Point mutations in a minibinder against a bacterial STAS domain-containing protein

A leucine at the very end of the target chain marked one edge of the binding site. The target, a bacterial STAS domain-containing protein, presented this tail together with a neighbouring helical surface to a 64-residue minibinder. Nothing was measured in the laboratory; all structures and outcomes came from computation.

Target sequence: MNYSYEAAGGSLLFRISGDLTMFNVSRLVEGITRAWGENSARQVVLYGDDVSLIDSAAFGMLIKAHAGLLEDGGRICFIGLRPHILSALQQLHLDETLRVYDSLAEASEDSLPLRPLNGGRGQRAIEL

Starting binder: MSEEERLFLKLKKKVAEELGRTDSSFSSEDEELLREVVRIFLENKNLPFGVFFRMDGIIFEVRS

Predicted starting complex, target first:
């Protein structure tokens, strides 16, 4: 998994290639956190066109990172996901949390409520 | 009964408890979601991570 980012117009634009898995997603999240702390931005945008796989642990880590950014008035979203990845996100209803857009203009114009998840009241753990 | 069906019924009961619902209050779409979660869980039960999904505005993490 490789990534780079640039700051543009209040957004941090991450371009990602390869697989996002439990074994590497922490490195991306650390990069996001560092970029967020070093820049004045209102959102993190992940370009996912070149991502071939996102496993369930990677989704979970991104949701947790997103929740952290909400506390600072930010968020994480996607521009472009391959059909099978987008379908998996939608089937789990996680696209209502990690929004997916067709363009940066769409992402920048969406007026989502920028509220933190209610620390565990919006999250539950279930043991099977 | 299959392992998948057994875990689906177990998950449905636990989610109902967390949402303050009865087992019979789930739509077919909600049940399909829970079945997909169990399928993913079974495919990955040997790995140290959870399966995430959203229902009723709540993010659930399902762990072994």
């Amino acid at each position: 998994m490789n990534y780079s980012y640039e700051a543009a117009g209040g957004s941090l634009l991450f371009r990602i290639s390869g697989d996002l898995t439990m074994f590497n997603v922490s490195r991306l999240v650390e990069g996001i956190t560092r970029a967020w702390g070093e820049n004045s931005a209102r959102q993190v945008v992940l370009y996912g066109d070149d991502v071939s796989l996102i496993d369930s642990a990677a989704f979970g880590m991104l949701i947790k990172a997103h929740a952290g950014l909400l506390e600072d008035g930010g968020r994480i979203c996607f521009i472009g996901l391959r059909p099978h990845i987008l379908s998996a996100l939608q089937q789990l209803h996680l696209d209502e949390t990690l929004r997916v857009y067709d363009s940066l203009a769409e992402a920048s114009e969406d007026s989502l409520p920028l509220r933190p998840l209610n620390g565990g009241r919006g999250q539950r753990a279930i043991e099977l | 009964m299959s392992e998948e069906e057994r875990l689906f019924l177990k998950l449905k009961k636990k989610v109902a408890e967390e949402l303050g619902r009865t087992d019979s209050s789930f739509s077919s779409e909600d049940e399909e979601l829970l079945r997909e979660v169990v399928r993913i869980f079974l495919e990955n039960k040997n790995l140290p991570f959870g399966v995430f999904f959203r229902m009723d505005g709540i993010i659930f993490e399902v762990r072994s």

In the starting model, the binder's second strand paired with the target's tail through backbone hydrogen bonds, and its first helix covered target Arg124, Ile126 and Leu128. Its second helix and first strand met target Leu92, while the loop between them reached target Met22. Each round placed one mutation in the working design, the best binder up to that point, and compared the two.

In round 1, the binder with Arg54→Ile was predicted to be weaker than the working design, which was retained. Arg54, in the first strand, had touched target His93 and formed a salt bridge with target Glu96. Isoleucine kept the backbone hydrogen bond to target Leu92 and reached target Leu94, but this nonpolar contact apparently could not replace the charge pair.

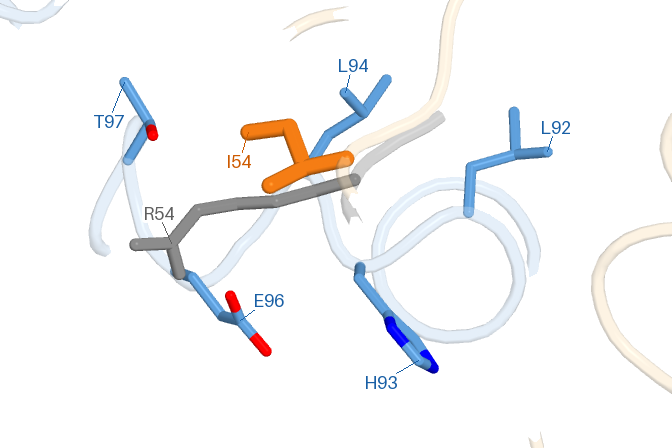
Arg54→Ile near target Leu92, His93, Leu94 and Glu96, with the old side chain in gray, the new one in orange and target residues in blue. Each close-up shows one of several predicted models, with close polar atoms joined by dashes; only those that persist from model to model count as bonds in the text.

What Lys10→Leu did to predicted binding in round 2 was to leave it about the same, and it was not adopted. Both side chains lay against target Leu128 from the first helix, suggesting that the hydrocarbon stem of lysine already supplied what leucine could offer.

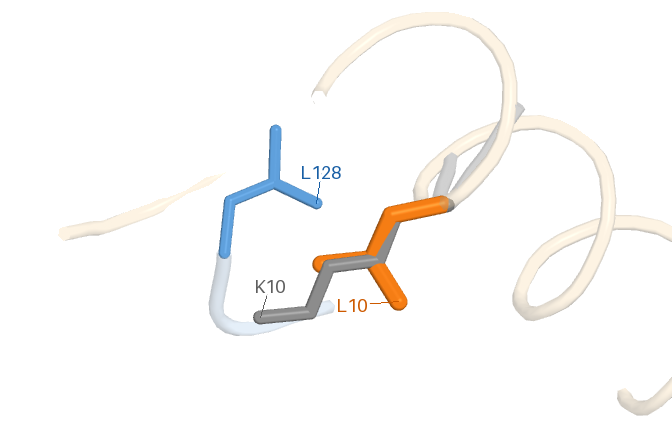
Lys10→Leu beside target Leu128.

With Phe49→Ala in round 3, computed affinity improved, and the mutation entered the working design. The loop phenylalanine had contacted target Met22, Ser56 and Ala57, whereas alanine reached only Ala57. Binder Leu47 now met Met22 and binder Glu36 met target Gln91, although binder Gly50 lost its backbone hydrogen bond to Ser56. Removing the ring may have let the loop settle more comfortably.

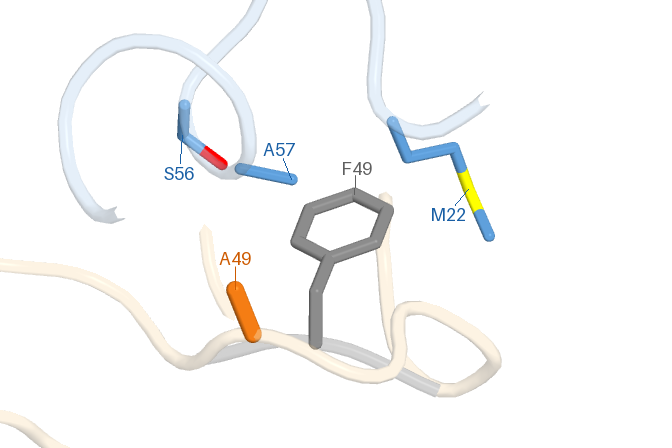
Phe49→Ala with target Met22, Ser56 and Ala57.

In round 4, Phe52→Gln was expected to weaken binding greatly and was discarded. From the first strand, Phe52 had rested against target Gly60, Ile63, Lys64, Leu94 and Gln123. With glutamine the binder shifted, the new residue hydrogen-bonded to the backbone of target Arg115, and binder Leu33 left target Leu92 and His93. A polar amide was probably a poor match for the largely nonpolar patch that the ring had covered.

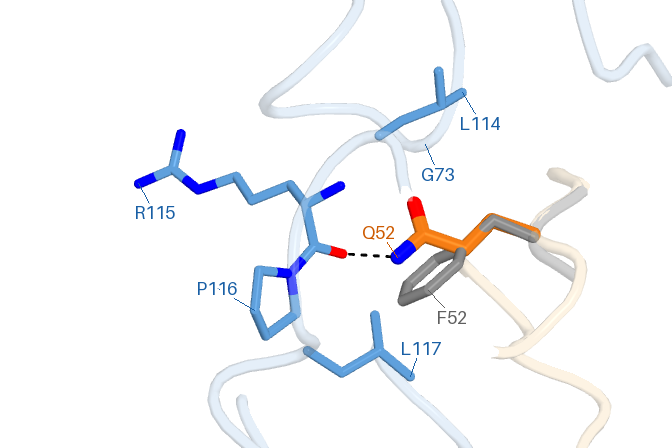
Phe52→Gln near target Leu114, Arg115, Pro116 and Leu117, with the old binder laid onto the new pose.

Introduced in round 5, Asn46→Lys produced no appreciable change in modelled binding and was left out. Neither residue at this loop position made a lasting contact with the target, so the added charge presumably had no partner.

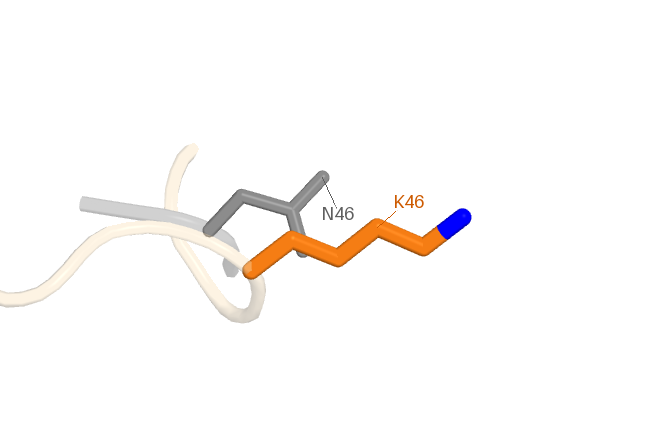
Asn46→Lys, with no target residue close enough to be drawn.

In the presence of Leu47→Thr in round 6, predicted binding appeared essentially unaffected, and leucine stayed. Threonine preserved the loop's contact with target Met22, which did not seem to require a large hydrophobic partner.

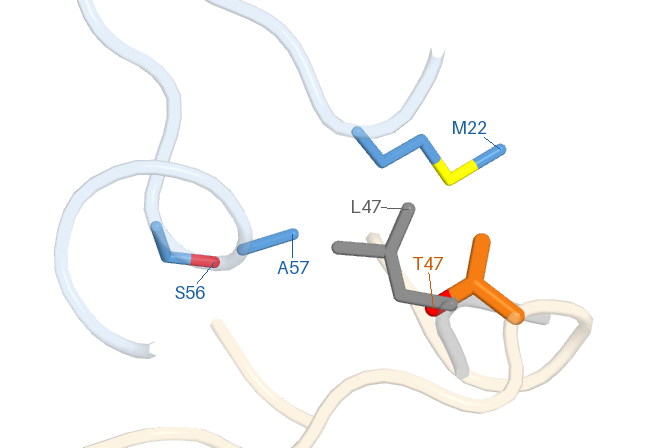
Leu47→Thr with target Met22, Ser56 and Ala57.

The binder with Phe52→Asn, in round 7, was computed to be far weaker than the working design and was dropped. The model could not place it reliably on the target, so no new contacts could be assigned. As with glutamine, the likely cause was the loss of a nonpolar ring against target Gly60, Ile63 and Leu94.

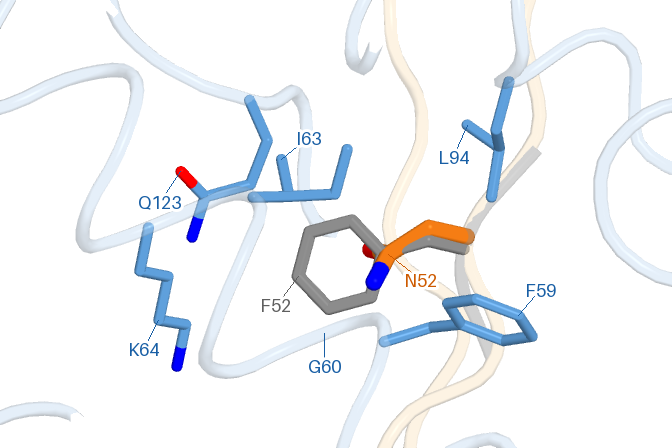
Phe52→Asn near target Gly60, Ile63, Lys64 and Leu94, with the variant laid onto the earlier design's pose.

The effect of Leu7→Trp in round 8 was to weaken predicted binding, so it was not kept. Leu7, in the first helix, had only grazed target Leu128, and tryptophan made fuller contact. Elsewhere, binder Glu36 lost target Gln91 and several hydrogen bonds changed, but the contacts gave no clear reason for the decline.

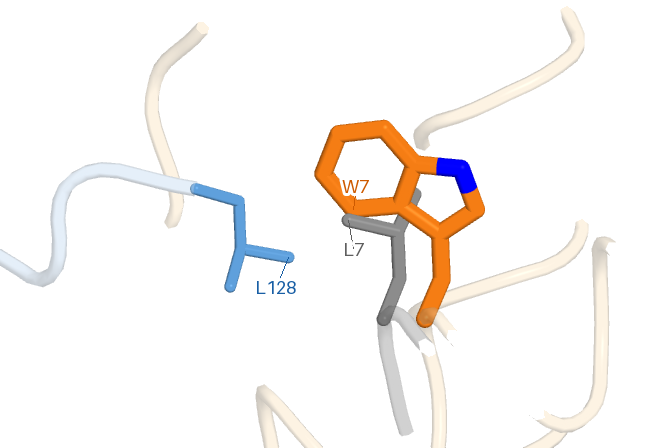
Leu7→Trp beside target Leu128.

With Val15→Pro in round 9, modelled affinity diminished, and valine was retained. Proline sat more closely against target Ile126 than valine had, while binder Ile58 lost contact with target Arg124. Proline cannot donate a backbone hydrogen bond, and it may have strained the first helix enough to outweigh the closer fit.

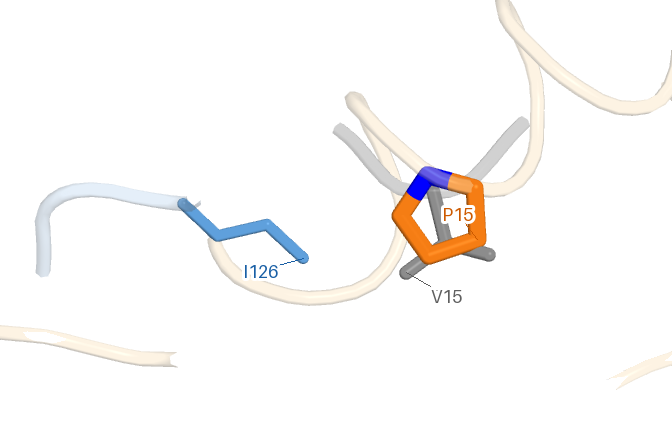
Val15→Pro beside target Ile126.

In round 10, Phe52→Leu was predicted to weaken binding and was set aside. Leucine held on to target Gly60, Ile63 and Leu94 but no longer reached target Lys64 or Gln123, and the salt bridge from binder Glu61 to Lys64 disappeared. The loss was milder than with either amide, suggesting that nonpolar character met part of the need and the broad ring supplied the rest.

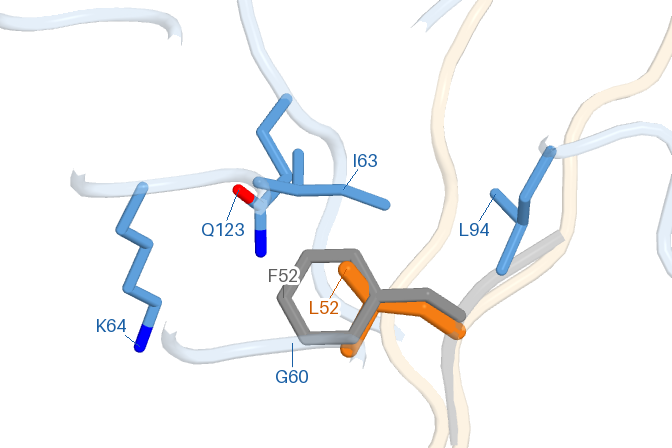
Phe52→Leu with target Gly60, Ile63, Lys64, Leu94 and Gln123.

Placed in the working design in round 11, Ile40→Tyr produced a loss in computed binding and went no further. Like isoleucine, tyrosine contacted target Leu92 from the second helix, and it added a hydrogen bond to target Gln91. However, binder Arg54 no longer lay snugly against target Glu96, so the bulkier side chain may have disturbed the surrounding fit.

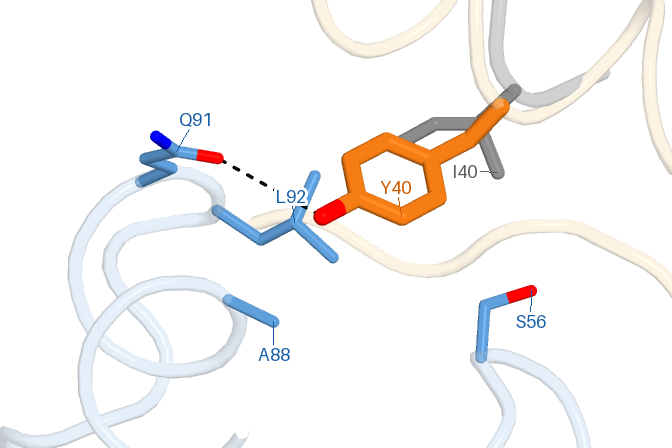
Ile40→Tyr with target Ser56, Ala88, Gln91 and Leu92.

With Asn44→Gln present in round 12, modelled binding appeared unchanged, and the mutation was not carried forward. Both amides only brushed target Ser56 from the loop, so the extra methylene seemed to add nothing useful.

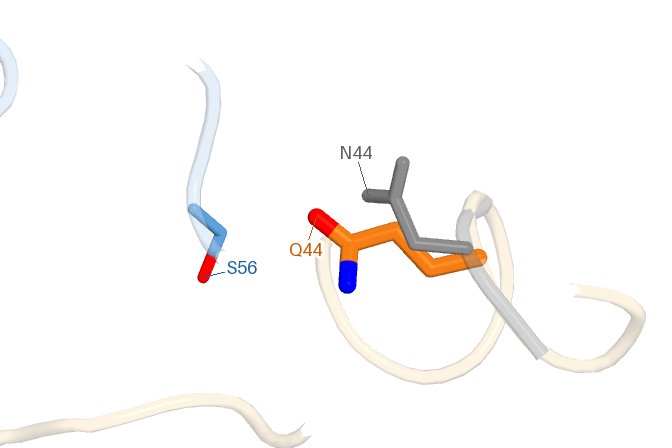
Asn44→Gln near target Ser56.

In round 13, the binder with Ile59→Phe was predicted to be much weaker than the working design, which stood. Ile59, in the second strand, had touched target Leu117 and Gln123 and made backbone hydrogen bonds to target Asn118 and Arg124. Phenylalanine kept all of these and also reached target Leu94, while binder Arg54 loosened against target Glu96. These changes hardly accounted for so large a loss, although the ring may have crowded the gap between the tail and the body of the target.

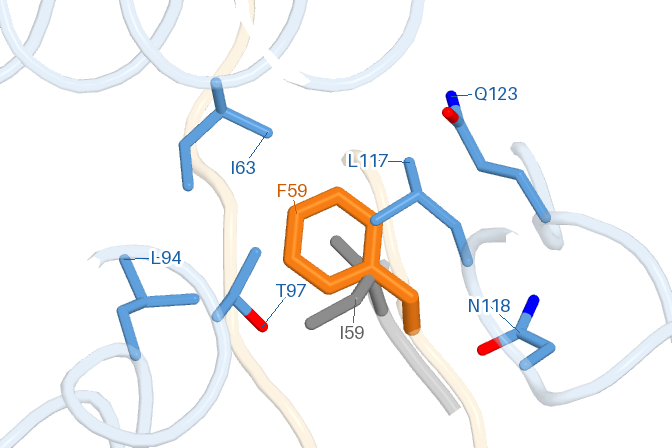
Ile59→Phe with target Ile63, Leu94, Leu117, Asn118 and Gln123.

What Ile59→Leu did in round 14 was to strengthen predicted binding, and it joined Ala49 in the working design. Leucine gave up target Leu117 and Asn118, stayed against target Gln123, and paired its backbone with target Gly122 as well as Arg124. Binder Glu18 gained contact with Arg124, and binder Arg54 hydrogen-bonded to target Thr97. Because similar contacts had appeared in variants that brought no gain, the likelier explanation was shape, with leucine fitting better than either β-branched isoleucine or a bulky ring.

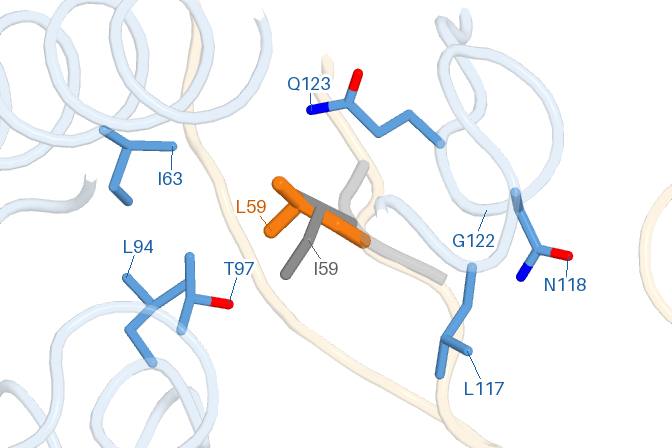
Ile59→Leu with target Leu94, Thr97, Leu117, Asn118, Gly122 and Gln123.

With Phe60→Glu in round 15, computed affinity fell, and the mutation was rejected. Phe60, in the second strand, had lain against target Arg124 and Ile126. Glutamate found no stable partner, even though the site offered an arginine, and the binder took up a different pose. The ring had probably served as a nonpolar surface for the isoleucine and the arginine's stem.

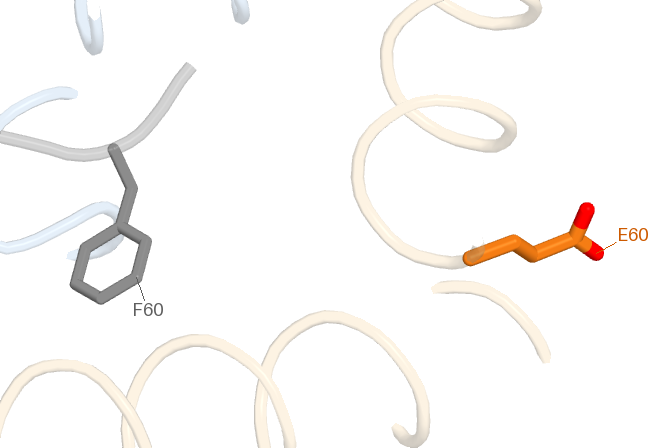
Phe60→Glu, with the old binder laid onto the new pose and no target residue close enough to be drawn.

In round 16, Leu47→Gln was expected to leave binding much as it was, and it was not taken up. Glutamine contacted target Met22 just as leucine and threonine had, again pointing to a tolerant loop position.

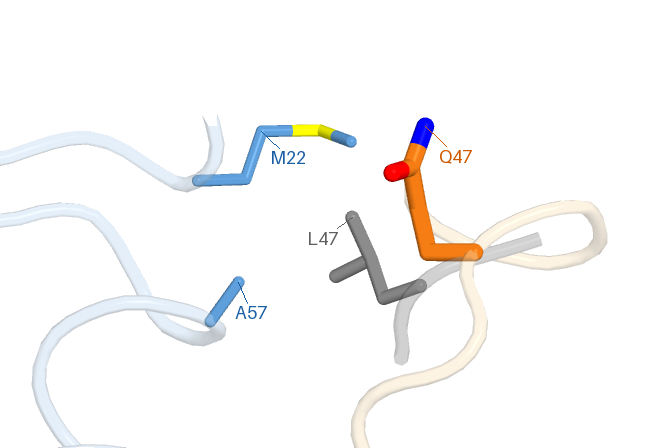
Leu47→Gln with target Met22 and Ala57.

Introduced in round 17, Ile40→Leu made no net difference to predicted binding, so isoleucine remained. Leucine kept target Leu92 and also touched target Ser56, to which binder Asn44 now hydrogen-bonded. Binder Arg54 loosened against target Glu96 here too, so that change alone was unlikely to explain the tyrosine result. The position seemed to accept a medium-sized aliphatic residue of either shape.

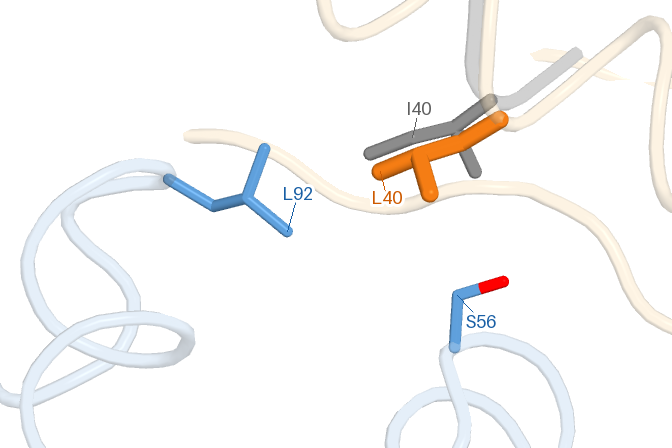
Ile40→Leu with target Ser56 and Leu92.

In the presence of Lys10→Glu in round 18, computed binding appeared about the same, and lysine was kept. Glutamate still lay against target Leu128. Positive, neutral and negative side chains had thus performed alike, implying that charge mattered little here.

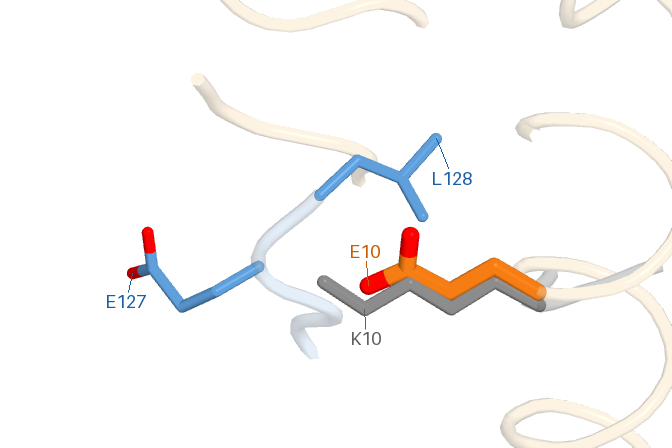
Lys10→Glu with target Glu127 and Leu128.

The best design overall carried Phe49→Ala + Ile59→Leu. It was predicted to bind far better than the starting binder, and its interface was modelled with confidence.

Final binder: MSEEERLFLKLKKKVAEELGRTDSSFSSEDEELLREVVRIFLENKNLPAGVFFRMDGILFEVRS

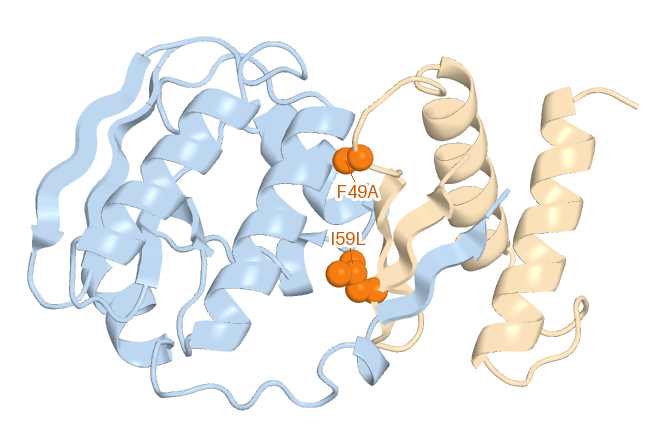
The whole final complex, with the target in pale blue, the binder in pale orange and the side chains that differ from the start as orange spheres.

Taken together, the predictions favored a binder strand paired with the target's tail from Gly122 to Leu128, with leucine at binder position 59 and phenylalanine at 60 against target Arg124 and Ile126. On the helical surface, they favored phenylalanine at binder position 52 over target Gly60, Ile63 and Leu94, arginine at 54 opposite target Glu96, and isoleucine or leucine at 40 against target Leu92. Alanine was preferred to phenylalanine at binder position 49, while positions 10, 44, 46 and 47 tolerated the substitutions tried. The changes to avoid, according to the models, were polar replacements for the rings at binder positions 52 and 60, loss of the arginine at 54, proline within the first helix, and aromatic bulk at 7, 40 or especially 59, even where it added contacts.